# Designing a minibinder for a CheW-like protein

The target is a CheW-like domain-containing protein from Cyanobacteriota.

Target sequence: MLLLLFHLGDEKYAIDCKQVVEIIPQVLLKKLYQAPEYVAGVFNYRGKIVPAIDLCFIIRGDCCRRCLSTRIMMVNYPMPNGTTRYLGLVAERVTDTLYKPESELIPAELSSNSTPYLGEMIPEQQGMIQRLRVEELLSDSQRAWLLPENRSN

Starting binder: NEEEFLEILIKIQIRSLDAIEENDNEELEKLVYILEKMIKEAKKLKEDDLEKEYKYRKEFLRGVLKENQ

Backbone model:
């Protein structure tokens, strides 16, 4: 599995690079008035308005810091109907990739109804990396609000 | 293979953002050179979507270099 690495606070996380479309500077975000706190804003991607969520808020309860390496990981978000939608994921220290054979991934033991997004653990020489399941980052109600399926396009 | 092209594209994107933030024109020029090679490889393999993405990234970095001059 080819992984995109990032931080949420002091902890290392990863997502599958197959879901990544592009890495975008945080400075391109425009905040939404009256949006829920987990919504980082919107950005323009080649003429399309794409919503972004704050992974630090979703996972830690505090927003990402405004650092140079705080970036938007734009992904293809899997929808229940089998299509994908663009979604931005704001995270800290979006700096590198890592390849790991699937045999080296440790199955999720901490995944639950309150943390369905927790995937496999990846051991490293100096700690552990937690993979996130992109498709589980939004609840059904959050997904319906942010990514309505019946778009008139 | 497709995974190798994806890894290269993502690594170029990360290095590009680092180089822009640091005003590292030497690194930006290296990345443009790498992108020119990747465009040729994508064309040989008839990977039209990847060729377009590499071209877009190259033109973006050339624009940044022009602004820095």
């Amino acid at each position: 599995m080819l992984l995109l690495l990032f931080h949420l606070g002091d902890e290392k996380y990863a997502i599958d690079c197959k879901q990544v479309v592009e890495i975008i500077p945080q400075v391109l975000l425009k905040k939404l008035y009256q949006a829920p706190e987990y919504v980082a804003g919107v950005f323009n991607y080649r003429g399309k308005i794409v919503p972004a969520i704050d992974l630090c808020f979703i996972i830690r309860g505090d927003c990402c810091r405004r650092c140079l390496s705080t970036r938007i990981m734009m992904v293809n978000y899997p929808m229940p109907n089998g299509t994908t939608r663009y979604l931005g994921l704001v995270a800290e220290r979006v700096t590198d990739t890592l390849y790991k054979p699937e045999s080296e991934l440790i199955p999720a033991e901490l995944s639950s109804n309150s943390t369905p997004y927790l995937g496999e653990m990846i051991p490293e020489q100096q700690g552990m990396i937690q993979r996130l399941r992109v498709e589980e980052l939004l609840s059904d109600s959050q997904r319906a609000w942010l990514l309505p399926e019946n778009r008139s396009n | 293979n497709e995974e190798e092209f994806l890894e290269i594209l993502i690594k170029i994107q990360i290095r590009s953002l680092d180089a822009i933030e640091e005003n590292d024109n030497e690194e930006l020029e290296k990345l443009v050179y790498i992108l020119e090679k990747m465009i040729k490889e994508a064309k040989k393999l008839k990977e039209d979507d990847l060729e377009k993405e590499y071209k877009y990234r190259k033109e973006f970095l050339r624009g940044v270099l022009k602004e820095n001059q």

All structures and binding changes here are computed predictions, not measurements.

## Candidate 1

Binder Ile14, in helix 1, rests against target Ile23, Thr95 and Asp96. Does Ile14Trp weaken predicted binding?

Result: Yes, greatly, so the starting design remains the template for further substitutions. The candidate has no reliable placement on the target, probably because the indole is too large for the space isoleucine fills.

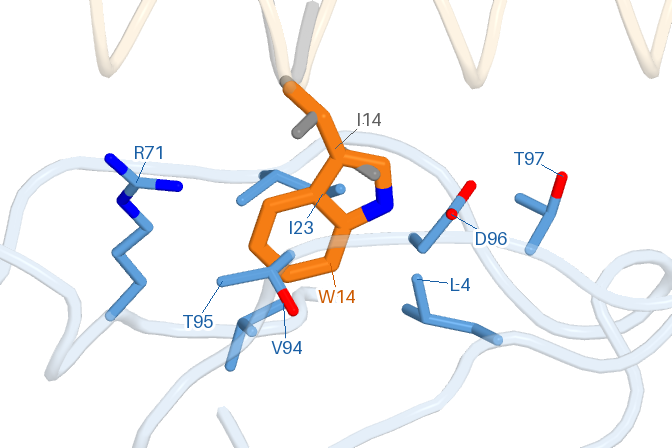
Ile14Trp overlaid on the template's pose near target Ile23, Thr95 and Asp96, with the old side chain gray, the new one orange and target residues blue. Only one of the repeated predictions is pictured each time, with dashes for its possible hydrogen bonds; only those that persist from model to model count as bonds in the text.

## Candidate 2

Binder Leu6 touches target Cys17 and Lys18, and binder Glu7 touches target Leu2. Binder Gln13 meets target Glu22 and hydrogen-bonds to the target's Ile23 backbone, while binder Asp18 forms a salt bridge with target Arg71. Where does a candidate with Leu6Trp, Glu7Trp, Gln13Trp and Asp18Gln land relative to the template?

Result: Far below it in the prediction, with no dependable binding pose. Three tryptophans may crowd helix 1, although no single substitution can be blamed.

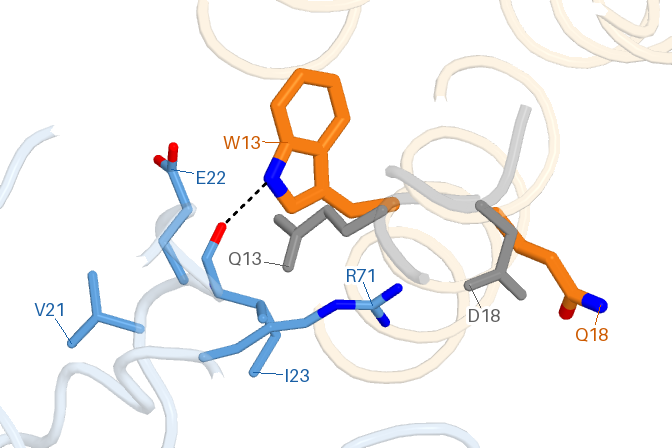
Gln13Trp and Asp18Gln beside target Val21, Glu22, Ile23 and Arg71.

## Candidate 3

Binder Glu53, in helix 3, pairs with target Arg46 but lies near the like-charged target Glu22. Would you expect Glu53Asp to make a better or a worse binder?

Result: Neither; predicted binding is comparable, and the template stays. Aspartate keeps the salt bridge and avoids the close approach to target Glu22, suggesting that this repulsion costs little.

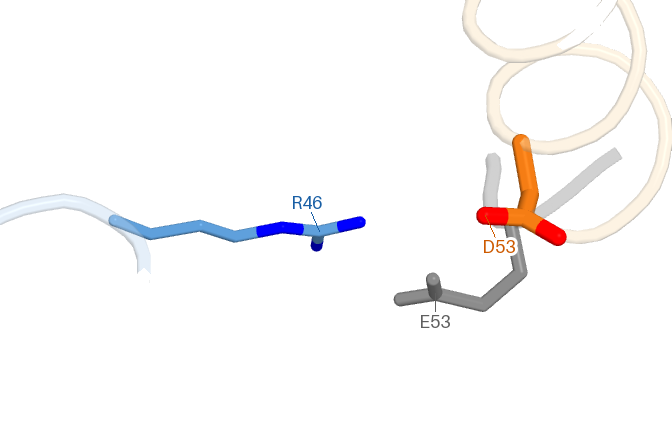
Glu53Asp beside target Arg46.

## Candidate 4

Binder Glu21, in helix 1, lies against target Leu68 and forms a salt bridge with target Arg71. What do you predict Glu21Asp does to target engagement?

Result: Engagement is predicted to be stronger, and this becomes the template. Aspartate preserves both contacts, and the backbone of binder Leu17 gains a hydrogen bond to target Arg71. The shorter acid may hold that arginine closer to the helix.

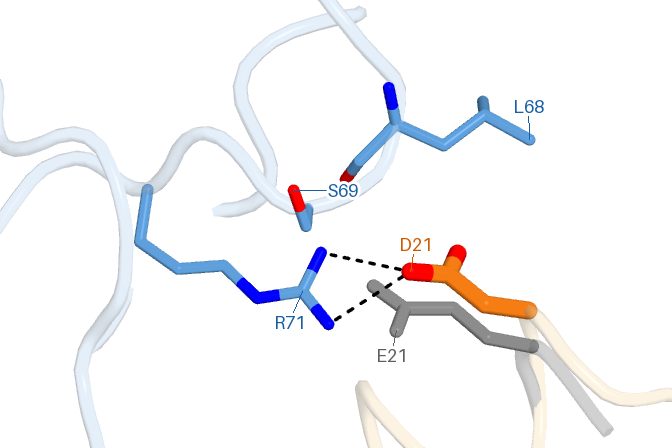
Glu21Asp beside target Leu68, Ser69 and Arg71.

## Candidate 5

Binder Glu3 and Glu7 touch target Leu2, and Glu7 now also hydrogen-bonds to target Thr97. Binder Leu17 contacts target Ile23, Pro25 and Arg71, and binder Asp21 contacts target Leu68 and Arg71. Do Glu3Tyr, Glu7Tyr, Leu17Met and Asp21Glu together weaken predicted binding?

Result: Yes, by a wide margin. Binder Tyr3 gains a hydrogen bond to target Lys18, but those from position 7 to target Thr97 and from the position 17 backbone to target Arg71 disappear. Reversing the helpful Glu21Asp plausibly contributes, though its share is not isolated.

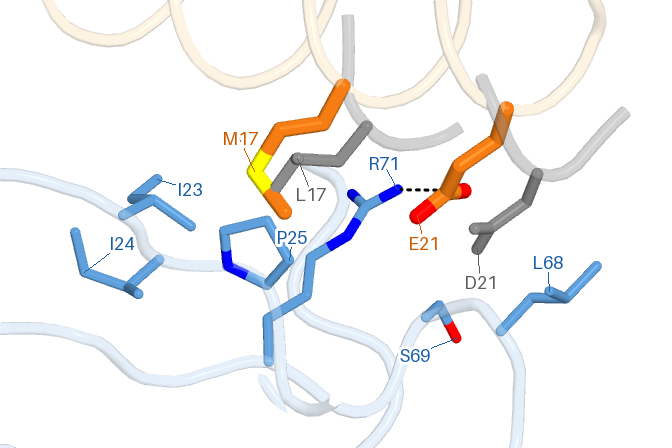
Leu17Met and Asp21Glu beside target Ile23, Pro25, Leu68 and Arg71.

## Candidate 6

Binder Glu7, in helix 1, touches target Leu2 and hydrogen-bonds to target Thr97. Where does Glu7Ala land relative to the template?

Result: On par in predicted binding, so it is not adopted. Alanine keeps only the Leu2 contact, which suggests the hydrogen bond is dispensable.

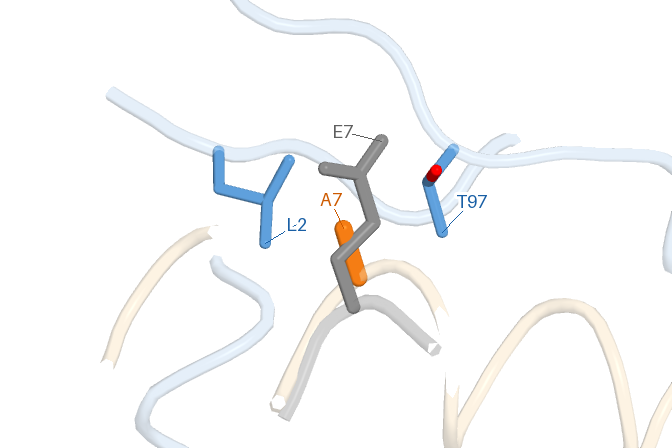
Glu7Ala beside target Leu2 and Thr97.

## Candidate 7

Binder Tyr56, in helix 3, leans on target Arg46. Would you judge Tyr56Asn a better or a worse binder?

Result: Neither; modelled binding stays comparable, and tyrosine is retained. Asparagine makes no lasting target contact, so the ring's packing appears to add little.

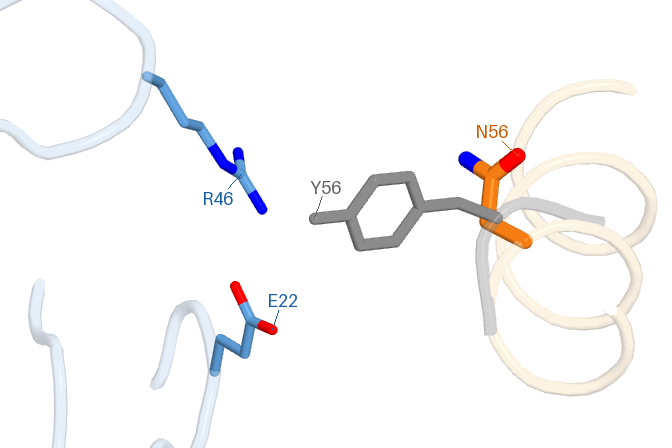
Tyr56Asn beside target Glu22 and Arg46.

## Candidate 8

Binder Glu7 still contacts target Leu2 and Thr97. What consequence for target engagement do you predict from Glu7Leu?

Result: Much weaker engagement is expected. Leucine touches both residues but cannot hydrogen-bond to Thr97, and binder Glu3 gains a salt bridge to target Lys18. Alanine loses the same hydrogen bond harmlessly, so the contacts do not explain the drop.

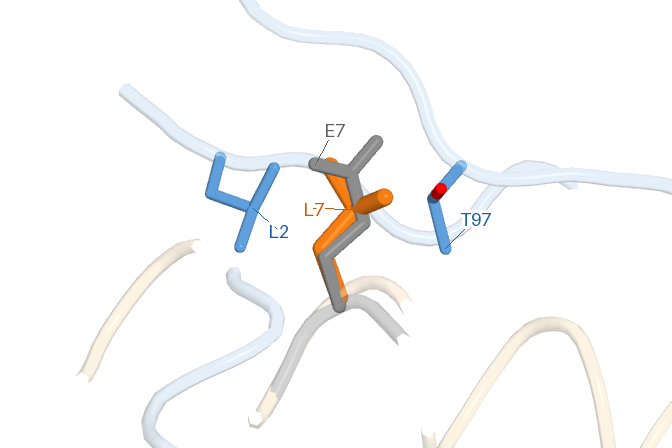
Glu7Leu beside target Leu2 and Thr97.

## Candidate 9

Binder Asp18 and Asp21 form salt bridges with target Arg71, binder Glu53 with target Arg46, and binder Arg57 with target Glu22. Does combining Asp18Lys, Asp21Ile, Glu53Val and Arg57Thr weaken predicted binding?

Result: Yes, severely, and no trustworthy pose emerges. The likely cause is lost charge complementarity: the set removes these pairings and puts a positive lysine where an acid faced Arg71. Individual effects cannot be separated.

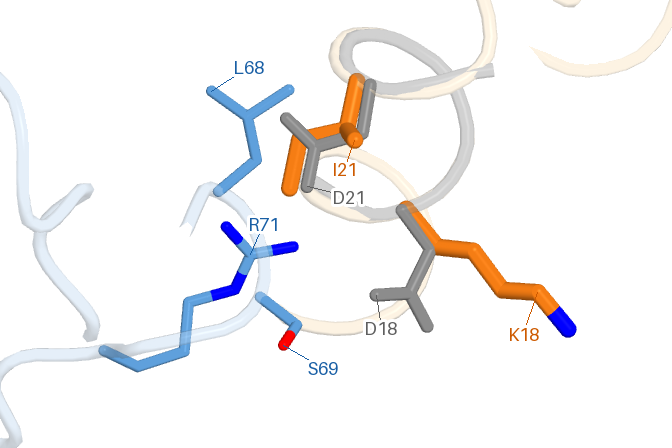
Asp21Ile and Asp18Lys overlaid on the template's pose near target Leu68, Ser69 and Arg71.

## Candidate 10

Binder Glu7 faces target Leu2 and Thr97 from within helix 1. Where does Glu7Pro stand against the template?

Result: Far below it in computed binding. Proline touches only Leu2, and binder Glu3 loses its contact with that residue. Lacking a backbone amide hydrogen, proline probably distorts the early turns of the helix.

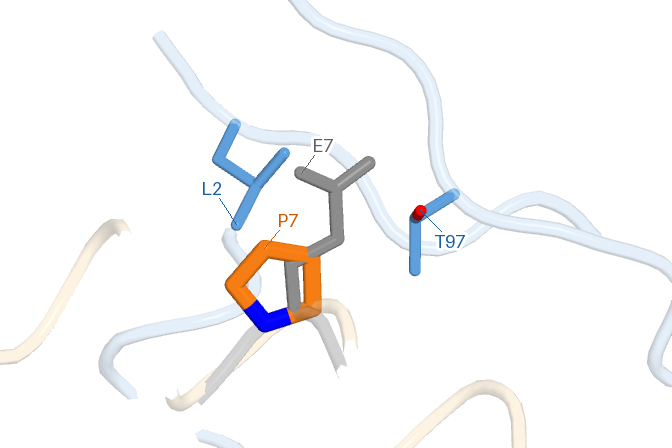
Glu7Pro beside target Leu2 and Thr97.

## Candidate 11

Binder Glu53 pairs with target Arg46, close to target Glu22. Can you assess whether Glu53Phe gives a better or a worse binder?

Result: A worse binder, by prediction. The ring only grazes target Tyr45 and Arg46, so it seems to give up a polar interaction without useful packing in return.

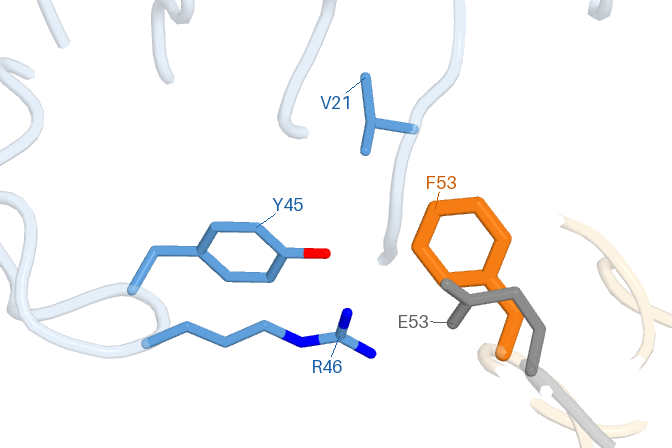
Glu53Phe beside target Val21, Tyr45 and Arg46.

## Candidate 12

Binder Leu17, in helix 1, sits against target Ile23, Pro25 and Arg71, with its backbone hydrogen-bonded to that arginine. How do you predict Leu17Asn affects target engagement?

Result: Stronger engagement is predicted, and Asn17 joins Asp21 in the template. Asparagine keeps the Pro25 and Arg71 contacts and hydrogen-bonds to the target's Ile23 backbone. Binder Arg57 also bonds to that backbone, and binder Phe60 reaches target Pro25. The small amide probably satisfies an exposed strand edge, which leucine's side chain cannot do.

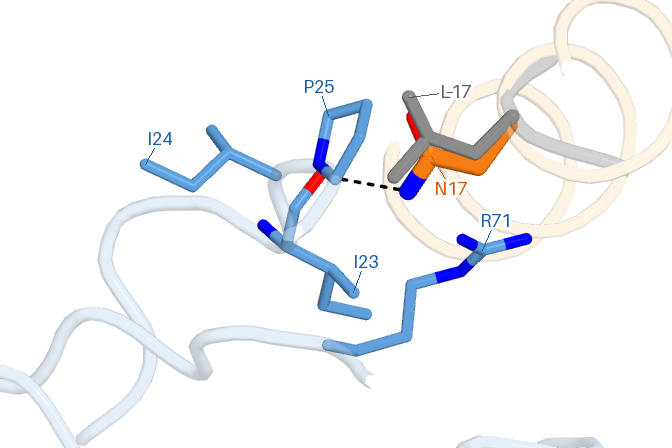
Leu17Asn beside target Ile23, Ile24, Pro25 and Arg71.

## Candidate 13

Binder Gln13, in helix 1, touches target Glu22 and hydrogen-bonds to the target's Ile23 backbone. Does Gln13Tyr weaken predicted binding?

Result: No, it is about unchanged, and the template stays. Tyrosine lies against both residues without that hydrogen bond. The newly gained contacts of binder Arg57 and Phe60 go, as does a hydrogen bond from binder Lys11 to target Thr97. Ring packing may offset these losses.

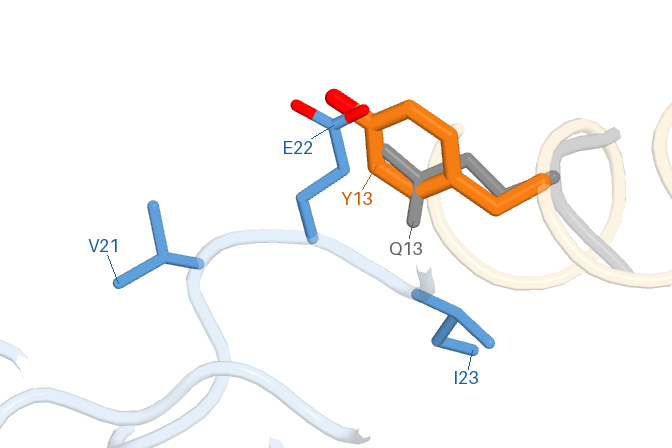
Gln13Tyr beside target Val21, Glu22 and Ile23.

## Candidate 14

Binder Tyr56 still rests on target Arg46. Where does Tyr56Asn land now that the template carries Asn17?

Result: Level with it in the prediction, so it is not kept. Asparagine only brushes Arg46, again suggesting that this contact matters little.

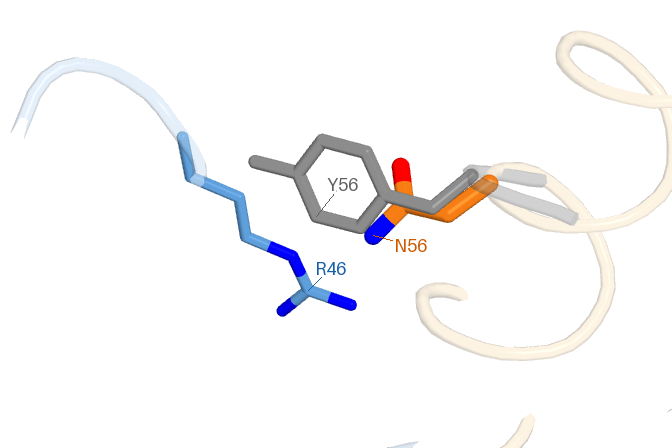
Tyr56Asn beside target Arg46.

## Candidate 15

Binder Glu53 still forms its salt bridge with target Arg46 near target Glu22. Would Glu53Gln give a better or a worse binder?

Result: Neither; computed binding is comparable, and the template is unchanged. Glutamine hydrogen-bonds to target Tyr45 instead, so a negative charge seems unnecessary here.

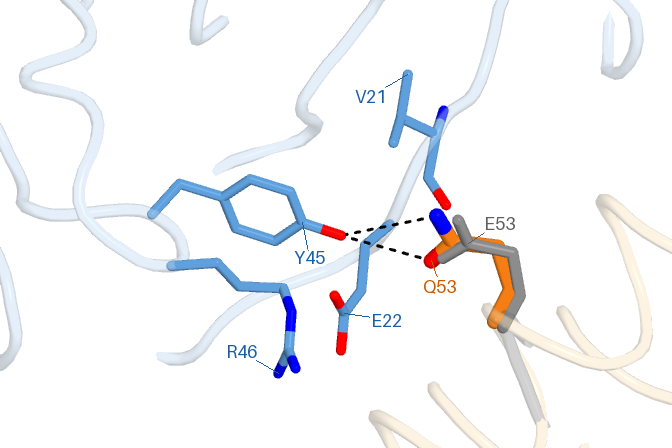
Glu53Gln beside target Val21, Glu22, Tyr45 and Arg46.

## Candidate 16

Binder Glu3 touches target Leu2, binder Gln13 bonds to the target's Ile23 backbone, and binder Glu53 and Tyr56 meet target Arg46. What do you predict for engagement with Glu3Gln, Gln13Leu, Glu53Asp and Tyr56Phe?

Result: Far weaker engagement is predicted. Gln3 shifts to target Tyr99, Asp53 has no stable partner, and Phe56 stays on target Arg46. Leu13 touches target Glu22 and Ile23, but neither it nor binder Arg57 bonds to the Ile23 backbone. Gln13Tyr loses those bonds without penalty, so the cause remains unclear.

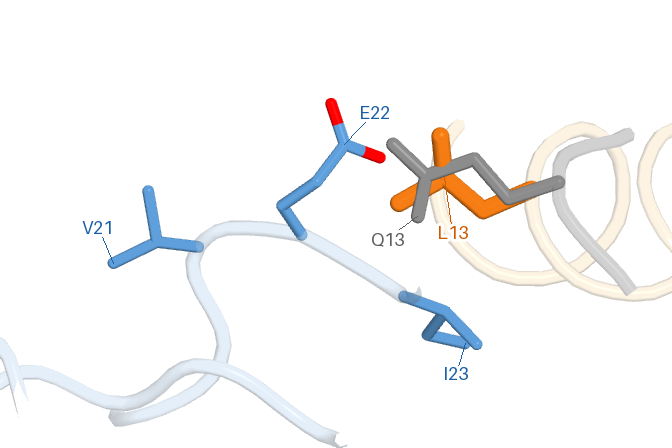
Gln13Leu beside target Val21, Glu22 and Ile23.

## Candidate 17

Binder Ile14 nestles among target Ile23, Val94, Thr95 and Asp96. Binder Asp21 pairs with target Arg71, binder Tyr56 touches target Arg46, and binder Arg57 engages target Glu22 and the Ile23 backbone. Do Ile14Ser, Asp21Gln, Tyr56Lys and Arg57Tyr weaken predicted binding?

Result: Yes, sharply, and the binder's placement becomes uncertain. Removing central hydrophobic packing along with salt bridges is a plausible collective cause.

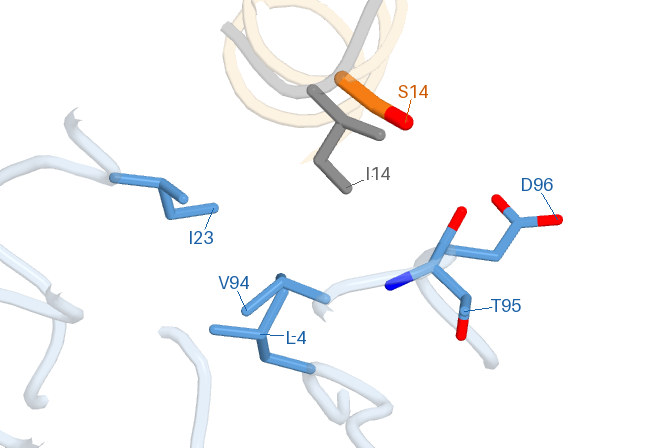
Ile14Ser overlaid on the template's pose near target Leu4, Ile23, Val94, Thr95 and Asp96.

## Candidate 18

Binder Glu3 touches target Leu2, and binder Gln13 meets target Glu22 and Ile23. Binder Asp18 and Glu53 pair with target Arg71 and Arg46, respectively. Where does a candidate with Glu3Met, Gln13Tyr, Asp18Asn and Glu53Met land relative to the template?

Result: Above it in predicted binding, so it becomes the template. Met3 touches target Leu2 and Lys18, and Met53 touches target Val21. Tyr13 hydrogen-bonds to the target's Val21 backbone, and Asn18 to target Arg71. Binder Glu59 now pairs with target Arg46, while binder Lys11 loses its polar links to target Asp96 and Thr97. Added nonpolar packing may help, but the gain belongs to the set; Gln13Tyr alone is neutral.

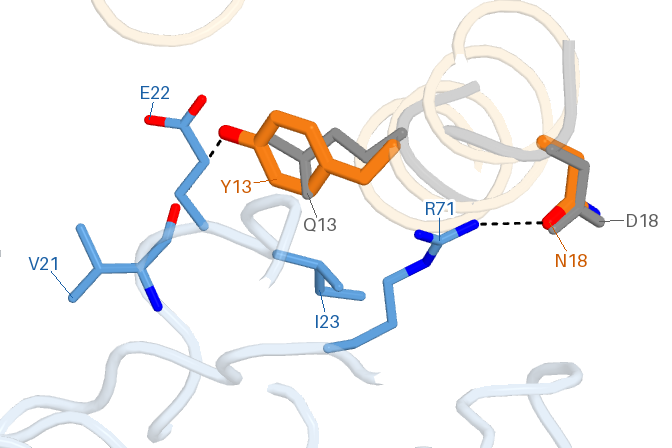
Gln13Tyr and Asp18Asn beside target Val21, Glu22, Ile23 and Arg71.

## What the target wants from a binder

Candidate 18 is the best design overall and is predicted to bind far better than the start. It carries Glu3Met, Gln13Tyr, Leu17Asn, Asp18Asn, Glu21Asp and Glu53Met.

Final binder: NEMEFLEILIKIYIRSNNAIDENDNEELEKLVYILEKMIKEAKKLKEDDLEKMYKYRKEFLRGVLKENQ

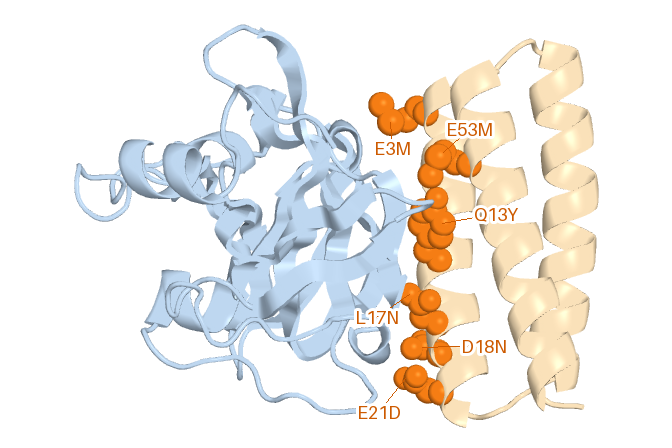
The final complex, with the target pale blue, the binder pale orange and side chains that differ from the start as orange spheres.

The predictions favor an interface carried by binder helix 1. Aliphatic Leu6, Ile10 and Ile14 cover the target surface around Cys17, Val20 and Val94 to Thr97. The clearest gains come from short polar side chains: asparagine at binder position 17 for the target's Ile23 backbone, and aspartate at 21 for target Arg71. Binder Met3, Tyr13, Asn18 and Met53 are favored as a group.

On helix 3, binder Arg57 and Glu59 complement target Glu22 and Arg46, though neither is tested alone. Binder position 56 tolerates losing its ring, and 53 accepts aspartate or glutamine.

The predictions disfavor tryptophan at binder position 14, phenylalanine at 53, and leucine or proline at 7, where glutamate or alanine serves. They also argue against combinations that load helix 1 with tryptophans or strip away the charged partners of target Arg71 and Glu22.